Fitting a minibinder to a helical patch of MoaB

How can a small protein cover exposed aromatic rings when charged side chains lie all around them? Rings favor close, nonpolar company, while acids and bases are costly to take out of water unless they find a partner. This is the problem posed by a largely helical site on an archaeal MoaB, a molybdenum cofactor biosynthesis protein. All the structures and binding effects described here come from computation rather than measurement.

The target sequence is: MVSLSYSEHKSRAFGDIRFGIVTCSSSRSEALRRGDVVVDESGDLSVSIVTRSGFQVRYRKLVSDDIFDIRYSIVEAAKCGVDILVLIGGTGVSPTDVTVEALKPLMDKEIPGFGELFRKISFEEIGSGAMLSRAFACIAEGMIVFALPGSPHAVALALEKLIIPEAGHLILHLKR

The starting minibinder, of 64 residues, is: MKLEGIRFKKEGADEAVIALKMLGIGVELDEEKDEYRIVNKGYDLNKIDPKRLEKALKIVKELR

Predicted starting complex, target first:
């Protein structure tokens, strides 16, 4: 049997993996529009972890908790050649938490194991409050997309325990 | 209104593709024909602003 389909699934060198980091925060977005000095601790930490691990950050943006703005950033990251996109914030259950809702209509395939493992690890650290997190992962727009809680601790936990260790395996599932 | 299956040329389509995706409307590239096709990955027309949809579809119409 000739397997021509395997020649279409090209692997990439580990060091070429490109991350995008998007912080979804209405308060920080508003402060930025006012001209205030804005500190994005979770975004800054994410960039630091990704770059210390040997990967590029190709795209970085701060947007409000607005479905339109979040979707624009997803599409923009894809056009910039991002492989792994991390959306920080907006994954809780309040009315303004819309990151998962923004992402779902663009999804090709869900990665339910991410949310399961993240909540398991989170439960071990913060207890039953972990059930309120809607941390989520999927394949969308030619990228692996992660939606994470907004705290620096949650971001570090997801990146160090789950995303970074599997980055090379994750990109093998992208159509390139 | 029926969006799924509408096709439009890939050449010159960047604005249309972005507009559709910002509304949560999926598109799929047919590389053999150099055309995009609107696909339903889960959009809900009742949740889409009609004015924004109309604007996006005007651009699509010019590419057909």
């Amino acid at each position: 049997m000739v397997s021509l389909s395997y020649s279409e699934h090209k692997s990439r060198a580990f060091g070429d993996i490109r991350f995008g980091i998007v912080t979804c925060s209405s308060s920080r977005s508003e402060a930025l529009r006012r001209g205030d000095v804005v500190v994005d601790e979770s975004g800054d930490l994410s960039v630091s972890i990704v770059t210390r691990s040997g990967f590029q950050v190709r795209y970085r943006k701060l947007v409000s908790d607005d479905i339109f703005d979040i979707r624009y950033s997803i599409v923009e990251a894809a056009k910039c050649g991002v492989d792994i996109l991390v959306l920080i914030g907006g994954t809780g259950v309040s009315p303004t938490d819309v990151t998962v809702e923004a992402l779902k209509p663009l999804m090709d395939k869900e990665i339910p194991g991410f949310g399961e493992l993240f909540r398991k690890i989170s439960f071990e650290e913060i207890g039953s409050g972990a059930m309120l997190s809607r941390a989520f992962a999927c394949i969308a727009e030619g990228m692996i997309v992660f939606a994470l809680p907004g705290s620096p601790h949650a971001v570090a936990l997801a990146l160090e325990k789950l995303i970074i260790p599997e980055a090379g395996h994750l990109i093998l599932h992208l159509k390139r | 209104m029926k969006l799924e299956g509408i096709r439009f040329k890939k050449e010159g389509a960047d604005e249309a593709v972005i507009a559709l995706k910002m509304l949560g409307i999926g598109v799929e590239l047919d590389e053999e024909k150099d055309e995009y096709r609107i696909v339903n990955k889960g959009y809900d027309l009742n949740k889409i602003d009609p004015k924004r949809l109309e604007k996006a579809l005007k651009i699509v119409k010019e590419l057909r």

In the starting model, the binder's first helix lays I18 against target Y72 and M22 against target F68 and Y72. Its K21 lies along target V75, L106 and E141, forming a salt bridge with that glutamate. Binder K41, in a loop, pairs with target D108, and binder R52, in the second helix, rests on target F68. Each variant is compared with the baseline, the best design so far, and every swap is made in the binder.

Does the K41S variant show enhanced affinity over the baseline? No, its predicted affinity is diminished. Serine is short and uncharged, so it cannot reproduce the loop lysine's salt bridge to target D108. The model finds no dependable placement for this binder, which leaves the cause uncertain.

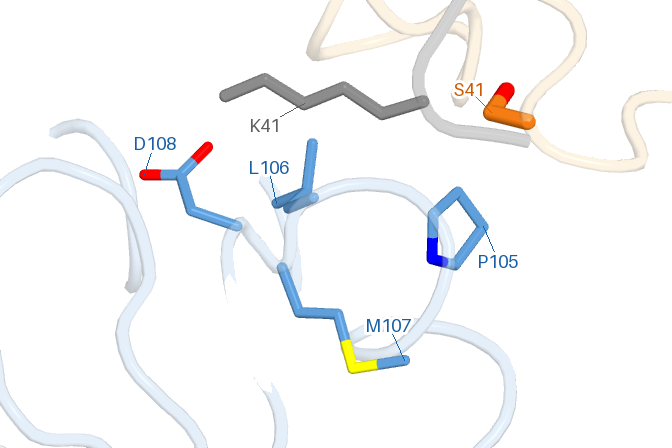
The K41S swap near target P105, L106, M107 and D108, with the old side chain in gray, the new one in orange and target residues in blue. The close-ups each come from a single predicted structure, whose polar contacts are dashed; the discussion ignores those that don't recur across predictions.

Should the variant with K41I and R52F be considered a downgrade? Yes, it is a predicted downgrade. Isoleucine gives up the charge that paired with target D108, and phenylalanine replaces the arginine lying on target F68. Two rings can stack, but no trustworthy complex emerges to show it, and the blame cannot be divided between the swaps.

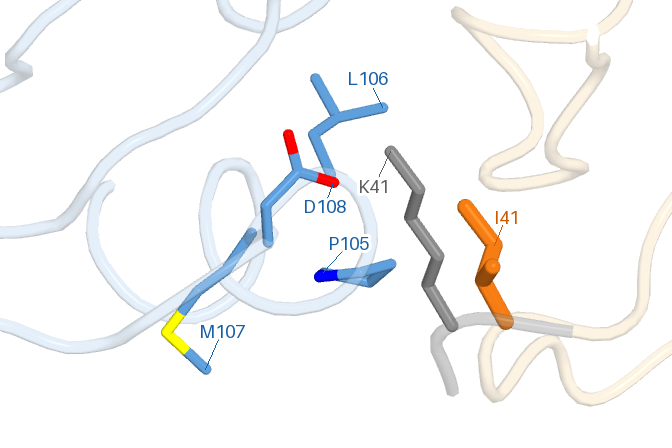
The K41I swap beside target residues P105 through D108.

Do I18F and M22K together improve or worsen binding? They worsen it in the prediction. Both positions on the first helix touched target Y72, and M22 also covered target F68. A bulky ring might crowd this surface, and a lysine might bury its charge there, but the binder's position is too uncertain to tell.

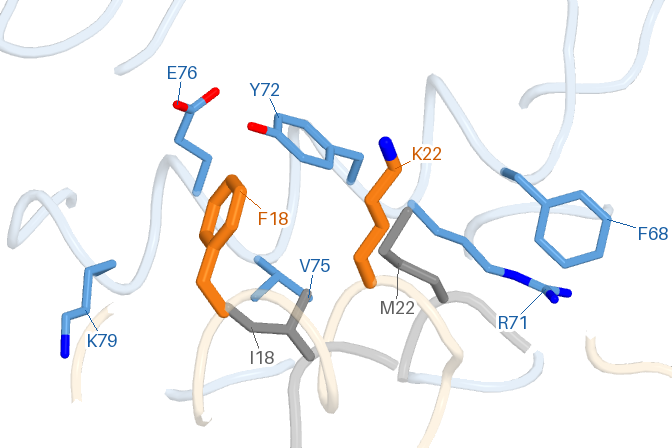
The I18F and M22K swaps with target F68, R71, Y72, V75, E76 and K79.

Does the variant with M22I and K41N gain or lose affinity? It is expected to lose affinity. Isoleucine stays nonpolar beside target F68 and Y72, but it branches near the backbone and adapts less readily than methionine. Asparagine removes the charge facing target D108. The model settles on no clear arrangement, and either swap could be responsible.

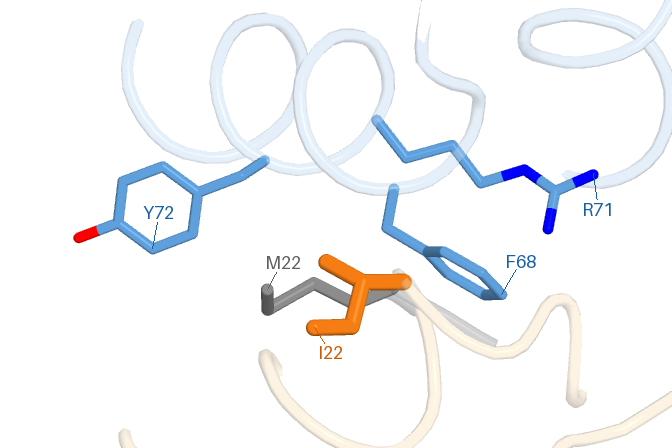
The M22I swap next to target F68, R71 and Y72.

Is it true that with K41R the binder no longer binds as well as the baseline? True, it is modelled to bind less well. Arginine keeps the positive charge that paired with target D108, yet no reliable complex forms in the model. Charge alone evidently does not account for the results at position 41, and the starting arrangement may simply be easy to upset.

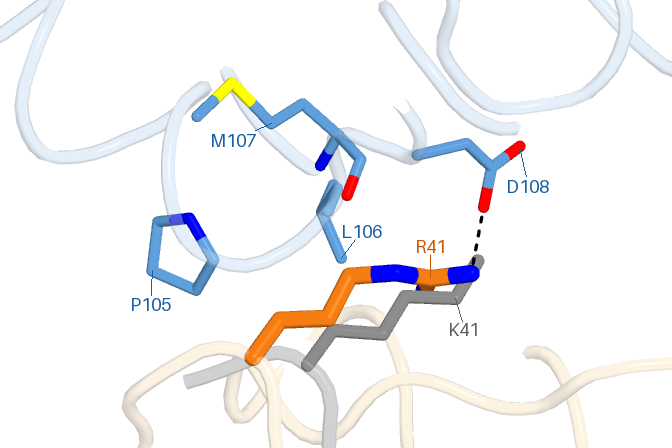
The K41R swap near target L106, M107 and D108.

Does combining M22E with K41R enhance affinity? No, the computed affinity is diminished. Glutamate puts an acid where methionine covered target F68 and Y72, usually a poor match for ring faces. The binder again lacks a convincing placement, but K41R does that by itself, so we learn little about the glutamate.

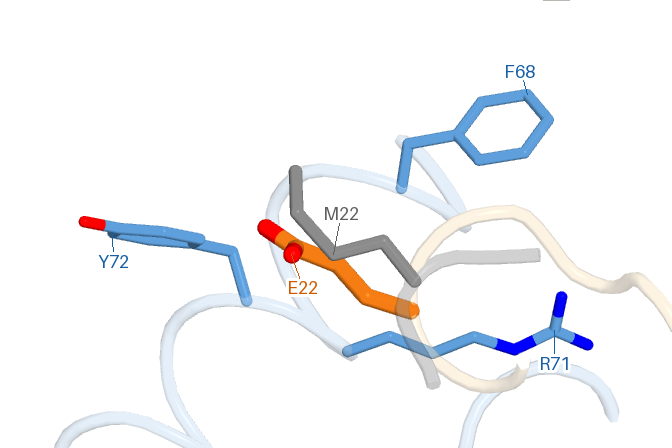
The M22E swap facing target F68, R71 and Y72.

Would M22A count as a downgrade from the baseline? No, it is a large predicted upgrade, and it becomes the new baseline. Alanine keeps methionine's contacts with target F68 and Y72 and also touches target R71. The binder shifts, bringing its D14 and V17 against target K79 and its I18 against target V75. Binder K21 no longer lies along target E141, although their salt bridge persists, and the bridge from binder K41 to target D108 disappears. The likely lesson is that a small side chain lets the whole helix seat better, which is worth more than the loop's ion pair.

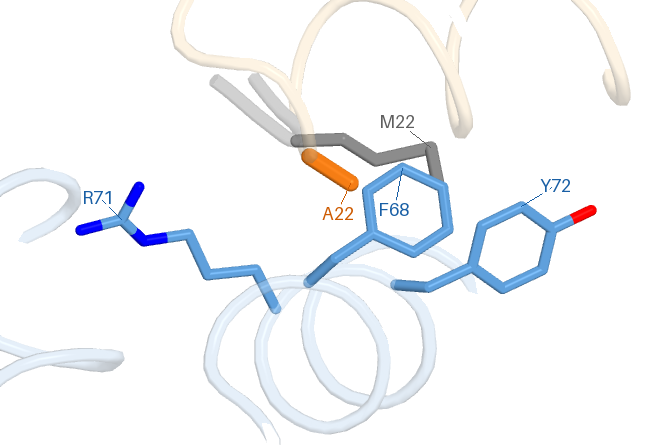
The M22A swap with target F68, R71 and Y72.

Does R52E improve or worsen binding? It worsens predicted binding. In the new baseline, this arginine on the second helix forms salt bridges with target D66 and D69 while leaning on target F68. Glutamate keeps the ring contact but loses the bridges. That loss, along with placing an acid near other acids, probably explains the decline.

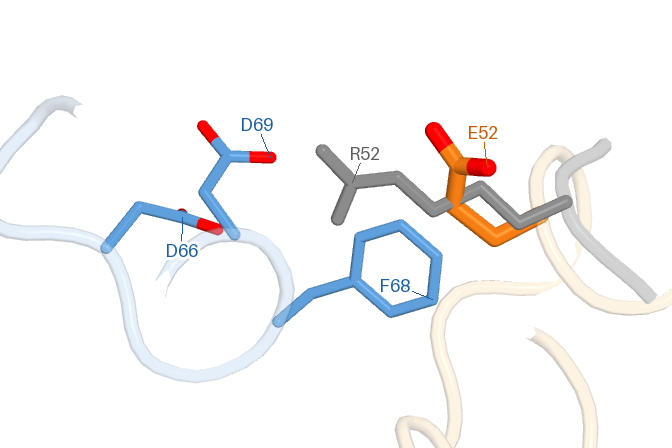
The R52E swap beside target D66, F68 and D69.

Does the A22V variant gain or lose affinity? It loses affinity in the model. Valine still touches target F68 and Y72, and its contact with target R71 becomes a backbone hydrogen bond. The binder shifts, however, and its D14 and V17 leave target K79, breaking the D14 salt bridge. Binder K21 lies along target E141 again and binder K41 regains target D108, but binder E28 also comes close to that like-charged aspartate. Even two extra methyl groups seem enough to push the helix out of its better seat.

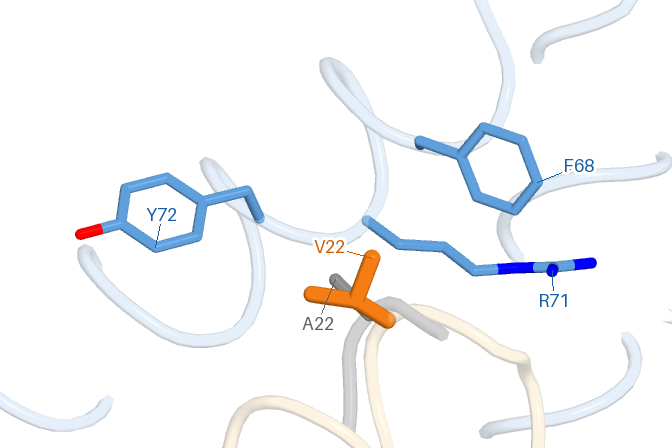
The A22V swap against target F68, R71 and Y72.

Is it true that K61E leaves the binder less able to bind? False, it is predicted to bind about as well, and the baseline stays. Neither lysine nor glutamate at this position on the second helix makes lasting contact with the target, which probably explains why reversing the charge matters so little.

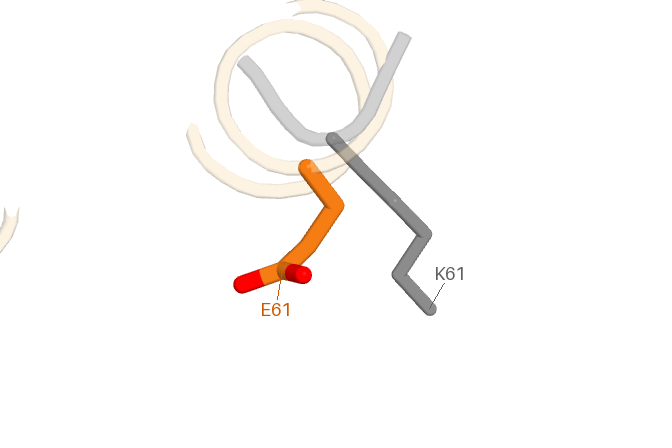
The K61E swap, with no target residue near enough to draw.

Does the variant with A19E and K21V show enhanced affinity? No, its predicted affinity is greatly diminished. On the first helix, A19 only grazed target F68 and Y72, while K21 lay on target V75 and paired with target E141. The swaps bring an acid toward the rings and remove that ion pair. Either could hurt, and the model offers no credible complex to separate them.

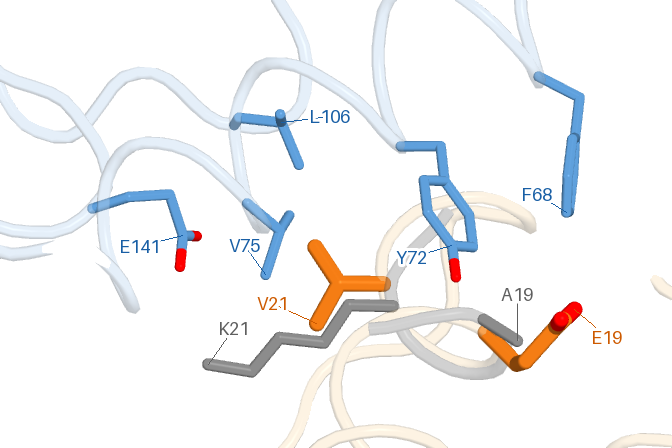
The K21V and A19E swaps with target F68, Y72, V75, L106 and E141.

Should A19R together with K61E be considered a downgrade? No, the pair is a computed upgrade, and both swaps enter the baseline. Where alanine hardly reached the rings, arginine lies against target Y72. Binder E15 now also touches that tyrosine and hydrogen bonds to it. Binder E61 stays out of contact, and K61E alone was neutral, so the arginine probably supplies the gain. Its long chain and flat, charged tip suit the surface of an aromatic ring.

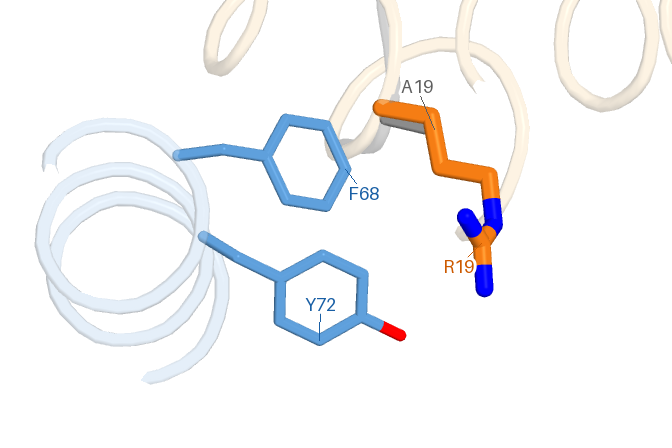
The A19R swap near target F68 and Y72.

Does K55E improve or worsen binding? Neither, as it looks neutral in the prediction and is not kept. This position shares a helix with binder R52, but neither its lysine nor the glutamate engages the target consistently, so there is no ion pair with the target to lose.

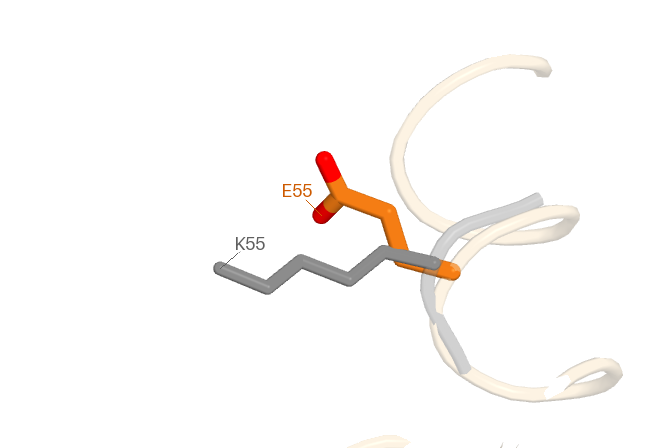
The K55E swap, with no target residue within drawing range.

Does the variant with L29Y and R64Q gain or lose affinity? It loses a great deal of predicted affinity. Position 29 is in the binder's second strand and position 64 is at its C-terminus, and neither holds a steady contact with the target before or after. Elsewhere, binder D14 stops resting on target K79 and binder R19 leaves target Y72. Binder R52 loses its bridge to target D66 and approaches the positive target R71. The harm appears indirect, and this variant cannot show which swap causes it.

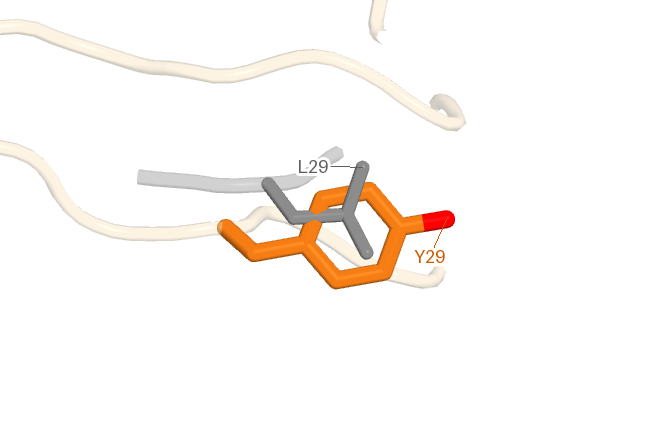
The L29Y swap, with no target residue close enough to appear.

Is it true that with K51E the binder no longer binds as well? False, modelled binding is about the same, so the baseline is unchanged. Although it is next to binder R52 on the second helix, position 51 has no persistent target contact with either charge. Neighbors in a helix point in different directions, so they can have very different roles.

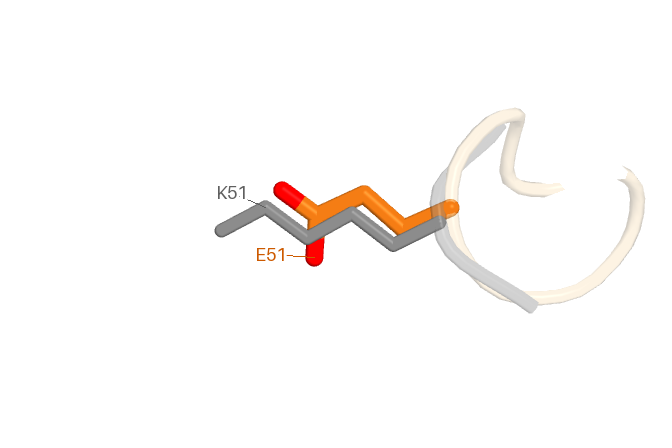
The K51E swap, with no target residue nearby to show.

Does pairing K9R with R64Q enhance affinity? No, the expected affinity is sharply diminished. K9R preserves a charge in the first strand, R64Q removes one at the terminus, and neither position engages the target. Binder Y43 gains contact with target P105, but binder R19 leaves target Y72, and binder R52 loses target D66 and F68 while nearing target R71. R64Q is a suspect, having now appeared in two variants with similar losses.

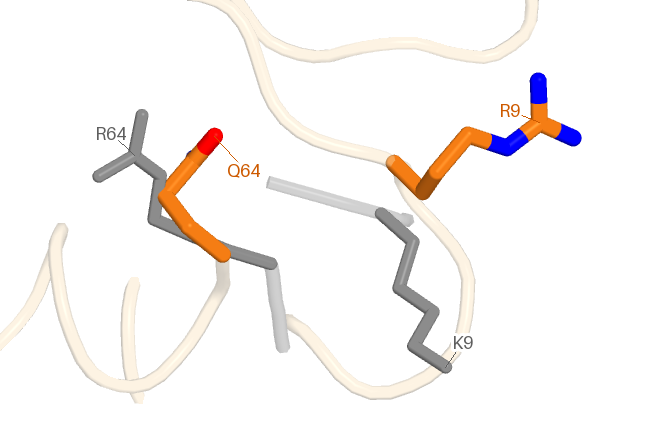
The K9R and R64Q swaps, with no target residue close enough to draw.

Is the variant with I18N and R52W a downgrade? Yes, it is a large predicted downgrade. Binder I18 nestled among target Y72, V75, E76 and K79, and the polar asparagine is a poor substitute for that nonpolar surface. Tryptophan cannot replace the salt bridges from binder R52 to target D66 and D69. Both losses are plausible causes, but the complex is too uncertain to apportion them.

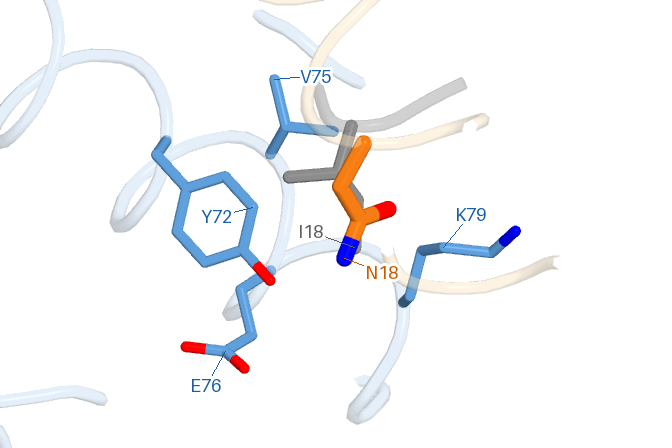
The I18N swap among target Y72, V75, E76 and K79.

Does R64Q alone improve or worsen binding? It greatly worsens predicted binding. Neither terminal side chain keeps contact with the target. Binder Y43 gains target P105 and binder D14 stops resting on target K79, modest changes that do not explain so large a drop. The arginine might support the binder's fold or charge balance. Whatever the cause, R64Q could by itself account for the declines in both double variants containing it, so L29Y and K9R remain unjudged.

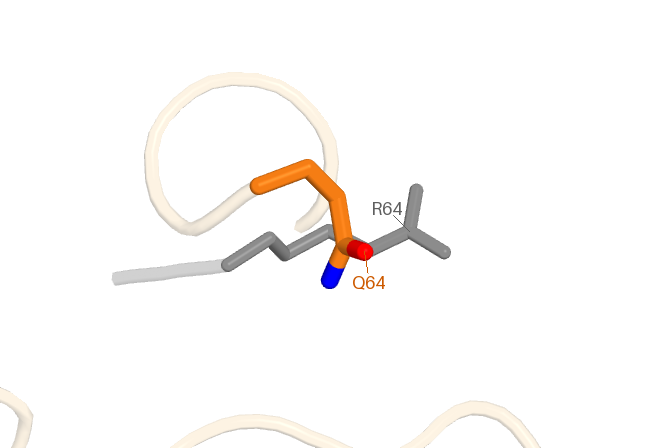
The R64Q swap, with no target residue in range to draw.

The best design overall carries A19R, M22A and K61E, and is predicted to bind far better than the start, with a confidently modelled interface.

Its sequence is: MKLEGIRFKKEGADEAVIRLKALGIGVELDEEKDEYRIVNKGYDLNKIDPKRLEKALKIVEELR

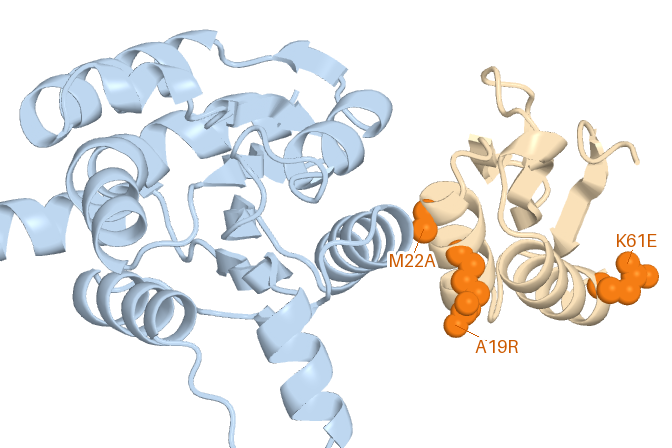
The whole final complex, with the target in pale blue, the binder in pale orange and the side chains that differ from the start as orange spheres.

What does this target want from a binder? The predictions favor a helix seated closely against target F68, R71 and Y72, with a small alanine at binder position 22 and an arginine at 19 to lie on the tyrosine. In the final model, binder E15 hydrogen bonds to target Y72, binder L23 touches target F68, and the nonpolar binder I18 sits among target Y72, V75, E76 and K79. Binder D14, V17 and Y36 meet target K79 through a salt bridge, nonpolar contact and a hydrogen bond, respectively. These supporting residues were not tested one at a time.

Around the rings, the predictions favor complementary charges: arginine at binder position 52 for target D66 and D69 and, less certainly, lysine at 21 for target E141. The bridge to target D108 appears dispensable, and binder positions 51, 55 and 61 each tolerate a charge reversal. The models argue against more bulk at binder position 22, an acid at 52, and trading the terminal R64 for glutamine, even though that residue makes no steady contact with the target.